The site on this AlpA family phage regulatory protein, from Betaproteobacteria, posed a mixed chemical problem. Arginines and lysines crowded a short strand and its surroundings, beside a helical face rich in alanine, so an antibody had to accommodate positive charge and cover nonpolar surface at once. All structures and binding outcomes here came from computational prediction, and none was measured experimentally.

Target sequence: MAQRINQGAIPDALKNFDTLPDAANVRDKVVAGLFGCSVPTVWRMAKDGRLPRPRKLSERVTAWNVGQLRAALRAAG

Starting antibody variable domains: VH: EVQLVESGGGLVQPGGSLRLSCAASGFTLSSYNFHWVRQAPGKGLEWLGEIERENDSTDYADSVKGRFTISADTSKNTAYLQMNSLRAEDTAVYYCARSGKSSYYYPLDYWGQGTLVTVSS VL: DIQMTQSPSSLSASVGDRVTITCRASQDIFSPLAWYQQKPGKAPKLLIYSASRLRSGVPSRFSGSGSGTDFTLTISSLQPEDFATYYCQQDFNFKFTFGQGTKVEIK

Folding the sequences together gives this model.
């Protein structure tokens, strides 16, 4: 049951990442979990070109497109 | 009537410096990002860098990193390209272009007319 | 950096021809890809973004397709004003890159 408790602390979008449509957007904490790193590392990887550029949905909402994240995962692997 | 007008091009010696300006009109500068793109005579387009207006974060192509600096002045609705340590291979037409800050996509939707920089001894 | 490779480098075509230009990315970029038209002495103009989205005011004879690494610009019936150089460009990451260009010339 420890495994389910740990998975329950995981953001829903990360848990369900494989079923998200390519048009969906996810926030930096989900990206950090997806790549197994800290949020500051997500931003460093984006700035150095290892991650896709985030998209601005509004003045205050910055997120990553799921289809582009999947492309980045395929290129890494 | 979105417009971008470059200025500041000219003849400069190798090792010299030059500052280009990109004056924007017909839109609010803070809502968009600014890019510099150059084209050497008879050659293709080369992206040089971008400034994001919200946070003044900059990104550069490796070919100019450390020599060129992009900045902006929101009060003058103008972006700048400071070029240092110029070389003959920097001879090109320099364009500024914009992309949207709230856009899901970052195409360069409006471009200036370009300004020529010639680096020769 | 993501390399964008266009082919052909140039082509000759007649008015009315169907023209196809390809662009290949050195890695999977999903769909952030734009196409530009440039005429001699002029700044480039945006035609297509996100691989297939036509910019407002661009004639419907222009279309884009592709996803991943392989992208295509098609002109369904070439017009005299379409003789120009065409560039692809990725906006997948912060370090934008252009293809080397494809010159479309009159036959």
């Amino acid at each position: 049951m420890a495994q389910r408790i740990n998975q329950g602390a995981i953001p829903d979008a990360l848990k369900n990442f494989d079923t998200l449509p390519d048009a969906a957007n996810v926030r930096d904490k989900v990206v950090a979990g997806l790549f197994g790193c800290s949020v500051p590392t997500v931003w460093r990887m984006a700035k150095d070109g290892r991650l896709p550029r985030p998209r601005k949905l509004s003045e205050r909402v910055t997120a990553w497109n799921v289809g582009q994240l999947r492309a980045a995962l395929r290129a890494a692997g | 009537e979105v417009q971008l007008v470059e200025s500041g091009g000219g003849l400069v010696q190798p090792g010299g410096s030059l500052r280009l300006s990109c004056a924007a009109s017909g839109f609010t500068l803070s809502s968009y990002n600014f890019h510099w793109v150059r084209q050497a005579p008879g050659k293709g387009l080369e992206w040089l860098g971008e400034i994001e207006r919200e946070n003044d974060s900059t990104d550069y192509a490796d070919s100019v990193k450390g020599r060129f600096t992009i900045s902006a002045d929101t009060s003058k609705n103008t972006a700048y390209l400071q070029m240092n340590s110029l070389r003959a291979e920097d001879t090109a037409v320099y364009y500024c272009a914009r992309s949207g800050k709230s856009s899901y996509y970052y195409p360069l939707d409006y471009w200036g007319q370009g300004t020529l920089v010639t680096v020769s001894s | 950096d993501i390399q964008m490779t266009q082919s052909p480098s140039s082509l000759s075509a007649s008015v009315g021809d169907r023209v196809t230009i390809t662009c290949r990315a050195s890695q999977d970029i999903f769909s952030p890809l734009a196409w530009y038209q440039q005429k001699p002495g002029k700044a480039p103009k945006l035609l297509i973004y996100s691989a297939s989205r036509l910019r407002s005011g661009v004639p419907s004879r222009f279309s884009g397709s592709g996803s991943g690494t392989d992208f295509t610009l098609t002109i369904s019936s070439l017009q005299p004003e379409d003789f120009a150089t065409y560039y692809c460009q990725q906006d997948f990451n912060f370090k934008f890159t252009f293809g080397q260009g494809t010159k479309v010339e009159i036959k």

Residues were numbered sequentially along each chain, without an antibody numbering scheme. At the start, acidic residues in heavy CDR-H2 paired with target K47, R53 and K56, while tyrosines in CDR-H3 lay along the target strand. The light chain covered the helical face and reached target R55 with light D91. Each candidate was compared with the reference, the best design up to that point, initially the starting antibody.

Light F92L+F96L gave a far poorer predicted binder. Light F92 had rested against target P52, Q68, A71 and A72, with its backbone hydrogen-bonded to R53 and R55, whereas light F96 had only grazed R53. The candidate had no reliable pose. Losing the well-embedded ring at 92 seemed the likelier cause, but this pair of swaps could not establish that.

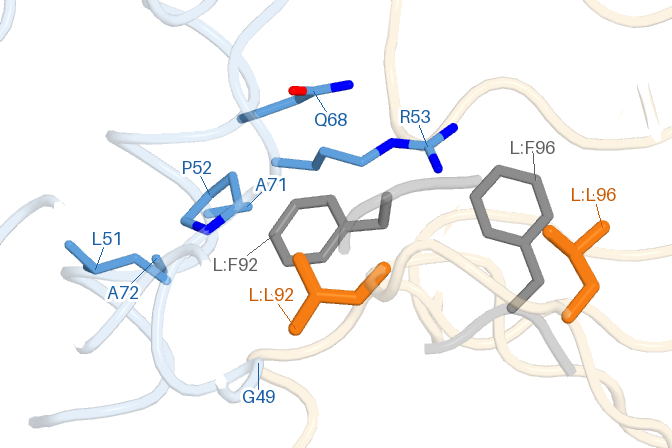
Light F92L+F96L near target P52, R53, Q68, A71 and A72, with old side chains in gray, new ones in orange and target residues in blue. Each close-up shows one of several predicted models, with close polar atoms joined by dashes; the text goes by what most predictions agree on, which may be fewer bonds.

With heavy Y106F, the modelled interaction became weaker. Phenylalanine still lay against target R53 and R55, but it lacked the hydroxyl that had bonded to the backbone of target P54. Light D91 also lost its salt bridge and hydrogen bond to target R55, suggesting that the hydroxyl helped organize the surrounding polar contacts.

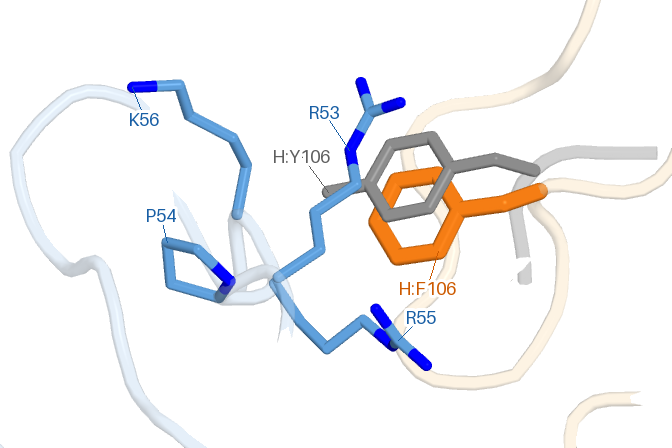
Heavy Y106F beside target R53, P54, R55 and K56.

Heavy S57D left predicted binding essentially unchanged, and the serine stayed. A hydrogen bond to target K47 became a salt bridge. Heavy D59 already paired with that lysine, so another carboxylate may have added too little to repay the cost of shedding its water.

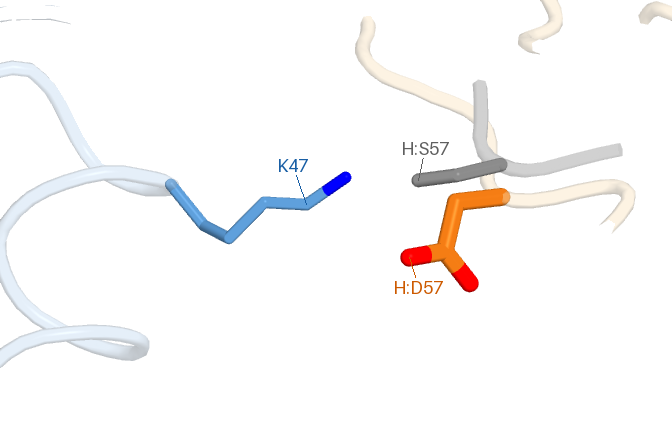
Heavy S57D beside target K47.

Predicted affinity was much lower after heavy E50D. The glutamate had formed a salt bridge with target R53, and with aspartate the complex could not be placed with confidence. The charge was the same but the side chain was a carbon shorter, which pointed to reach as the requirement here.

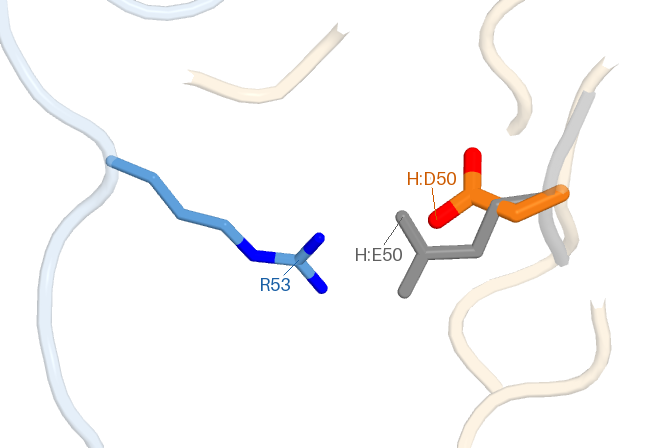
Heavy E50D, laid onto the earlier design's pose, with target R53.

Light F30Y made no appreciable difference to predicted binding and was not kept. Either ring sat against target D22, G67 and Q68. The added hydroxyl found no steady hydrogen-bond partner, so it appeared to be tolerated without contributing.

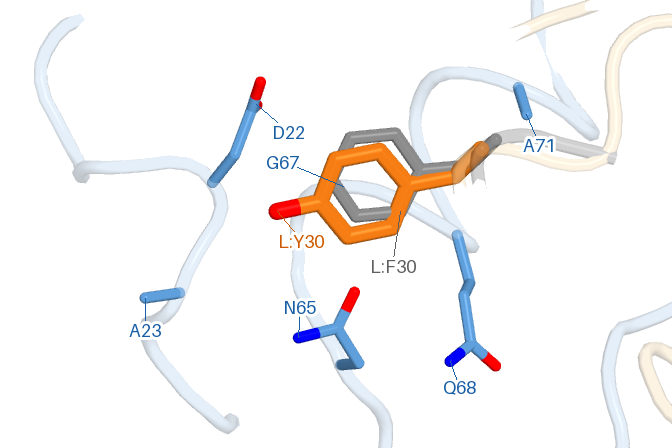
Light F30Y among target D22, N65, G67 and Q68.

Heavy G100P was predicted to bind more tightly and became the reference. Neither glycine nor proline made steady contact with the target. Farther along CDR-H3, however, heavy S102 now touched target E59, and heavy Y104 gained a hydrogen bond between its backbone and that of target K56. Proline restricts the backbone where glycine frees it, so it plausibly held the loop in a shape suited to the strand.

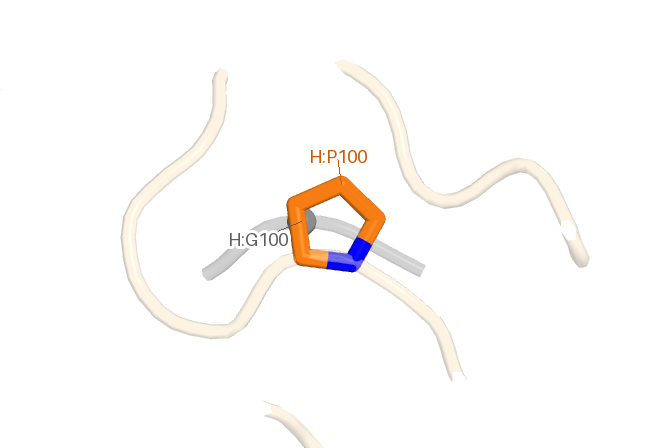
Heavy G100P, with no target residue close enough to be drawn.

Light Q27F reduced predicted binding. The ring touched target A75, as glutamine had, while light F92 lost contact with target A72. The bulkier residue thus reached no new partner and may have disturbed how the light chain sat on the helix.

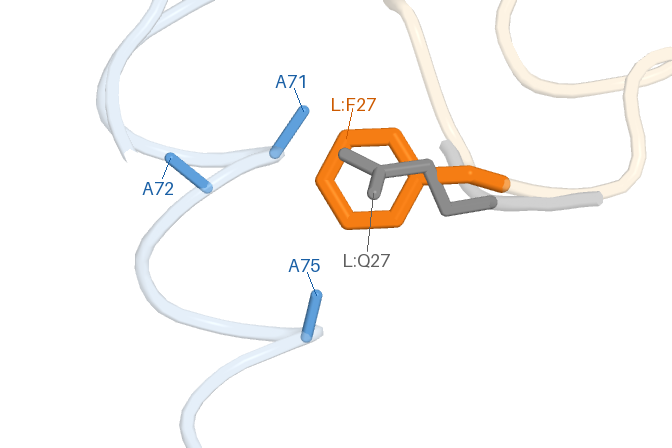
Light Q27F beside target A71, A72 and A75.

The modelled interaction was far weaker with heavy Y106Q. Glutamine kept contact with target R53 but gave up the tyrosine's packing on R55 and its bond to the P54 backbone. Heavy Y104 gained contact with target N65, but heavy S102 left target E59, and hydrogen bonds from heavy S103 to target K56 and from light F92 to target R55 disappeared. The damage exceeded that of phenylalanine, implying that the ring mattered as well as the hydroxyl.

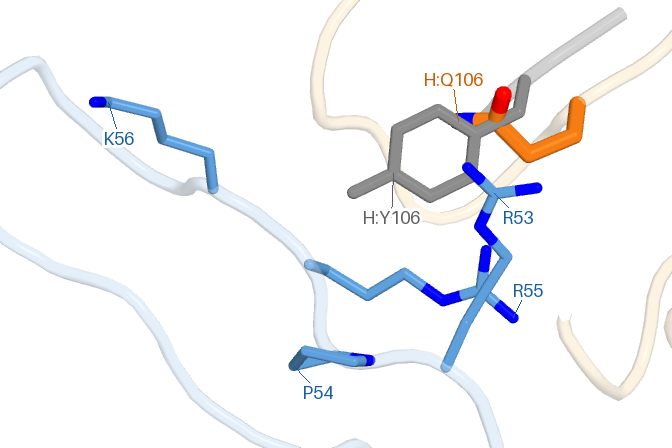
Heavy Y106Q beside target R53, P54, R55 and K56.

Heavy Y104L + light P32D lowered predicted affinity sharply. Heavy Y104 had hydrogen-bonded to target N25, N65 and the K56 backbone and lain against N25, R55 and L57, while light P32 had touched target Q68. No dependable pose emerged. Leucine removed a ring and a hydroxyl, and aspartate replaced a rigid residue with a charge, so either swap could have been responsible.

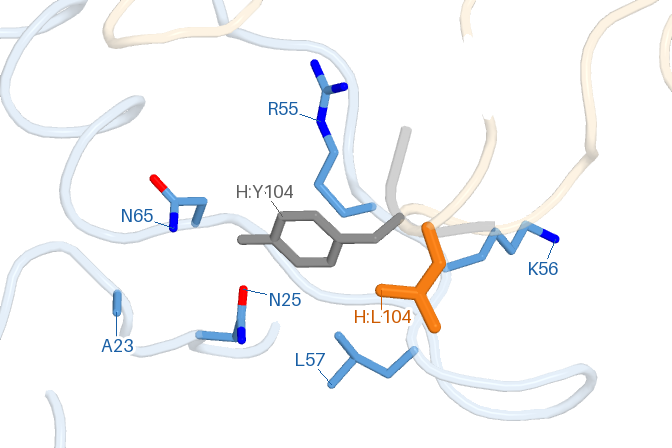
Heavy Y104L, laid onto the earlier design's pose, with target N25, R55, K56, L57 and N65.

Heavy Y106V + light D28F was a poorer predicted binder. Valine touched only target R53, and the hydrogen bonds from heavy S103 to target K56 and from light F92 to target R55 were again lost. Light F28 lay against target A71 and R74 but could not keep the aspartate's salt bridge to R74. The losses resembled those with glutamine at heavy 106, although the share due to each swap remained unknown.

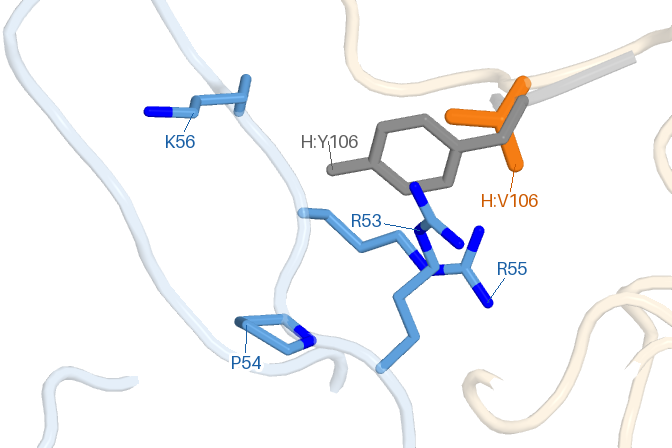
Heavy Y106V beside target R53, P54, R55 and K56.

Light F92L alone was predicted to bind far more weakly. Where phenylalanine had spanned target P52, Q68, A71 and A72, leucine left the complex without a trustworthy pose. This swap was therefore damaging even without light F96L. A smaller, branched side chain probably could not fill the space between the target's loop and helix as the flat ring did.

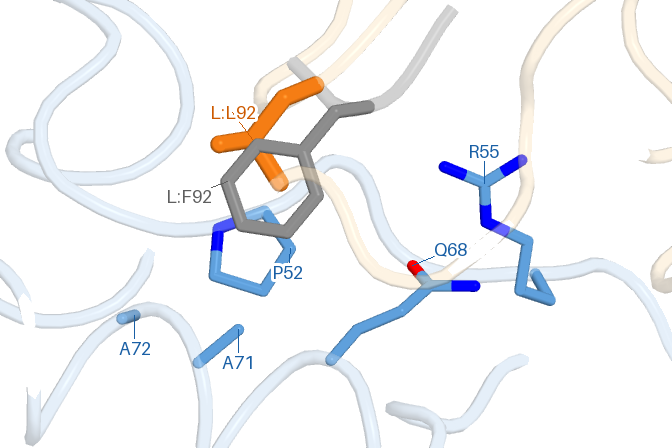
Light F92L, laid onto the earlier design's pose, with target P52, R55, Q68, A71 and A72.

Heavy S102I strengthened the modelled interaction and was carried forward. Serine had touched only target E59, whereas isoleucine lay along K56, L57, S58 and E59. Heavy K101 also came against target K56 and formed a salt bridge with E59. Heavy Y104 lost its contacts with target N25 and its packing on R55, but the added nonpolar cover on the strand apparently outweighed this.

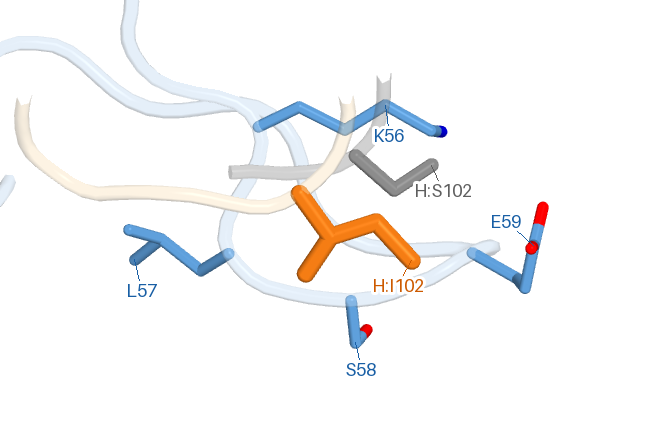
Heavy S102I along target K56, L57, S58 and E59.

Predicted binding improved with heavy Y105N + light N93T, and both swaps entered the reference. Heavy 105 only brushed target R55 before and after. Light T93 stayed against target G49 but lacked the asparagine's hydrogen bond to that backbone. The contacts did not explain the gain, and neither swap could be credited alone.

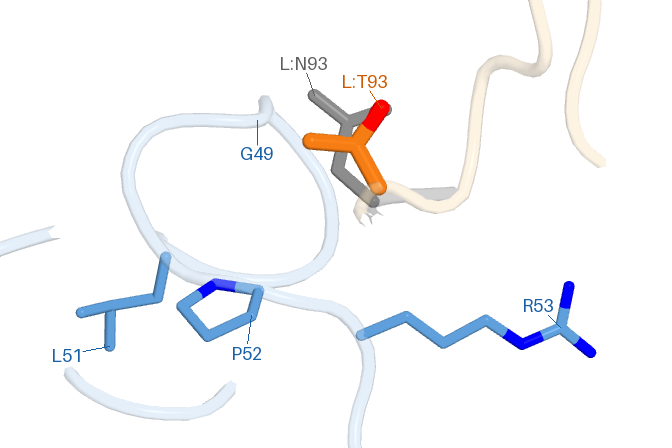
Light N93T beside target G49, L51, P52 and R53.

With light F94W, predicted affinity stayed about level, and phenylalanine was retained. Tryptophan preserved the contacts with target A46, K47, R53 and P54 and also reached W43. The position evidently had room for a larger ring, though the extra contact brought no clear benefit.

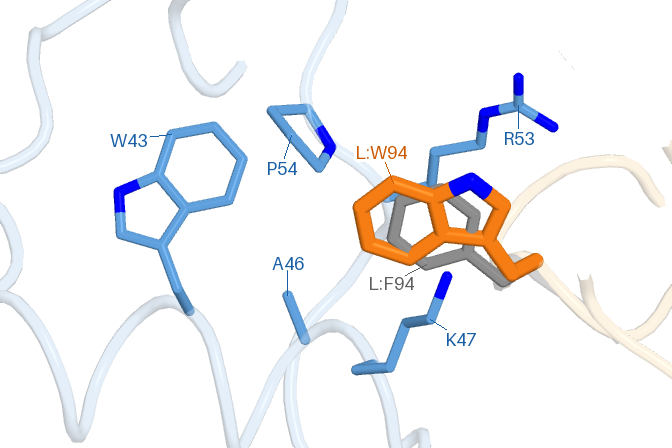
Light F94W among target W43, A46, K47, R53 and P54.

Heavy E54D+I102Y weakened the modelled interaction. Heavy E54 had by then been sitting near the like charge of target E59, and aspartate made no steady contact. Heavy Y102 touched target K56, S58 and E59 but missed L57, and the salt bridge from heavy K101 to target E59 was lost. Any relief of repulsion, along with a regained bond from heavy Y106 to the target P54 backbone, seemed insufficient to compensate, but the swaps were not separated.

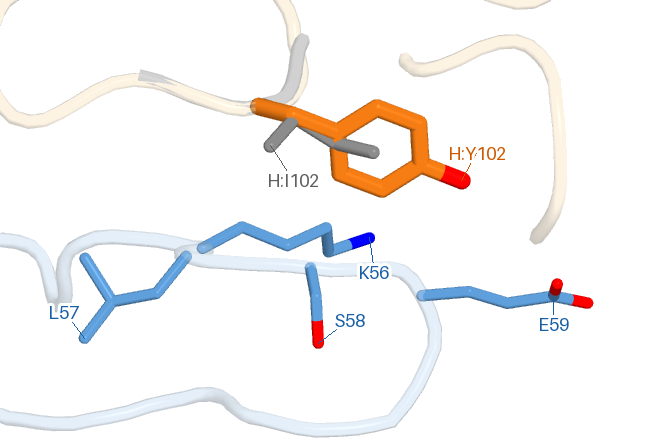
Heavy I102Y along target K56, L57, S58 and E59.

Heavy I102Q also bound more weakly in the prediction. Glutamine kept contact with target K56, S58 and E59 and hydrogen-bonded to E59, while heavy Y106 regained its bond to the target P54 backbone. Yet glutamine, like serine and tyrosine, missed target L57. Nonpolar contact with that leucine appeared to be worth more than the added hydrogen bonds.

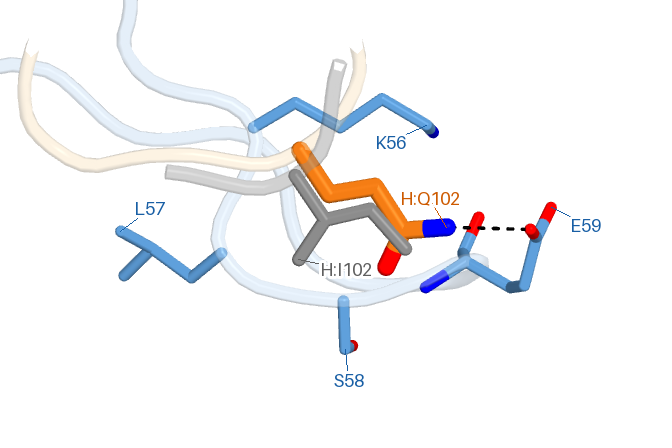
Heavy I102Q along target K56, L57, S58 and E59.

Light F92W caused a large drop in predicted affinity. Tryptophan covered target P52, Q68 and A71, added A72 and kept the backbone bond to R53, and heavy Y104 regained contact with target N25. However, the hydrogen bond from the light 92 backbone to target R55 was lost, as was the contact of light Q27 with target A75. With leucine also poor, the position seemed to need phenylalanine's particular size and shape.

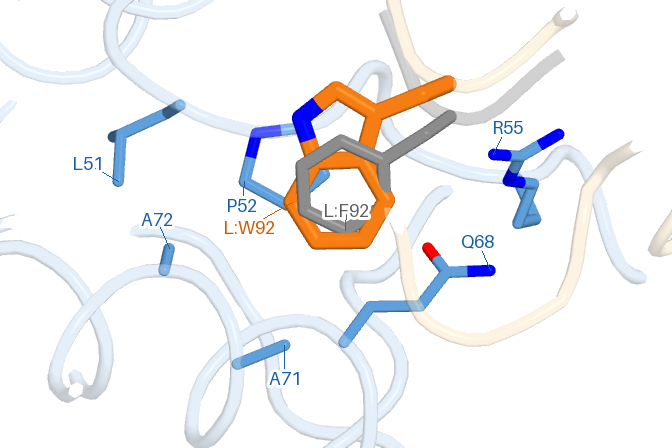
Light F92W among target P52, R55, Q68, A71 and A72.

Heavy E50Y was a much poorer predicted binder. Tyrosine gave up the salt bridge to target R53 and scarcely reached K47. Heavy E52 also lost its pairing with target R53, and heavy S57 and D59 lost theirs with K47. A bulky neutral ring probably displaced this whole polar cluster. Together with the aspartate result, this suggested that both charge and length mattered.

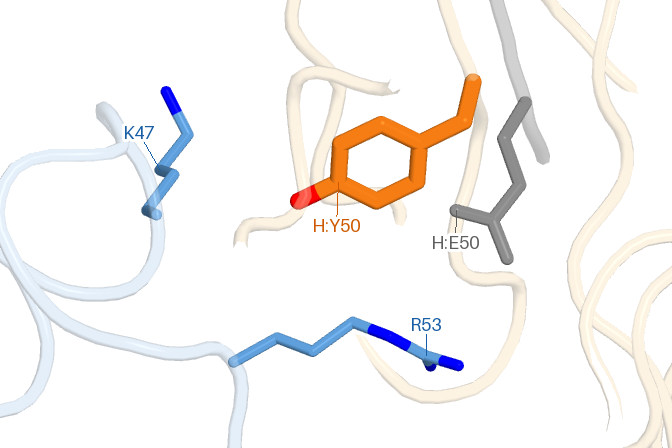
Heavy E50Y with target K47 and R53.

The best design overall carried heavy G100P+S102I+Y105N and light N93T. It was a far better predicted binder than the starting antibody, and its interface was modelled with confidence.

Final sequences: VH: EVQLVESGGGLVQPGGSLRLSCAASGFTLSSYNFHWVRQAPGKGLEWLGEIERENDSTDYADSVKGRFTISADTSKNTAYLQMNSLRAEDTAVYYCARSPKISYNYPLDYWGQGTLVTVSS VL: DIQMTQSPSSLSASVGDRVTITCRASQDIFSPLAWYQQKPGKAPKLLIYSASRLRSGVPSRFSGSGSGTDFTLTISSLQPEDFATYYCQQDFTFKFTFGQGTKVEIK

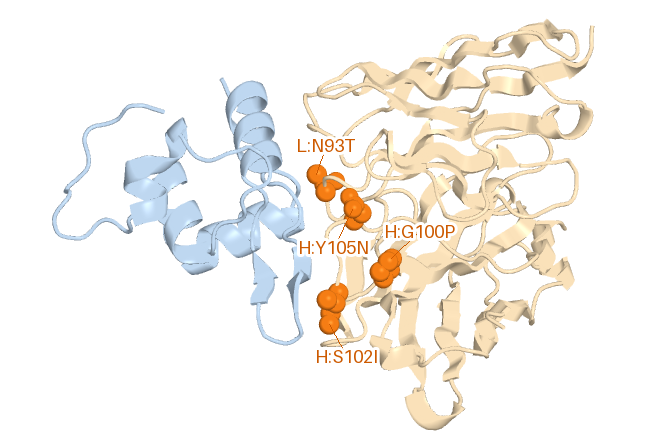
The whole final complex, with the target in pale blue, the binder in pale orange and side chains that differ from the start as orange spheres.

Overall, the predictions favored a binder that kept glutamate at heavy 50 against target R53, tyrosine at heavy 106 against R53, R55 and the adjoining backbone, and phenylalanine at light 92 between target P52 and the helix. Heavy E52 and D59 and light D28 and D91 supplied further negative charge to the basic surface. Along the strand, the predictions favored proline at heavy 100, probably for loop shape, and isoleucine at heavy 102 to reach target L57. Heavy N105 and light T93 were supported only as a pair, and the case for keeping heavy Y104 and light P32 likewise rested on a combined swap.

Light 30 and 94 each accepted another aromatic residue, and heavy 57 accepted aspartate, all without predicted gain. The changes to avoid were shortening or neutralizing heavy E50, removing the ring or hydroxyl of heavy Y106, shrinking or enlarging light F92, making heavy 102 polar, and placing phenylalanine at light 27.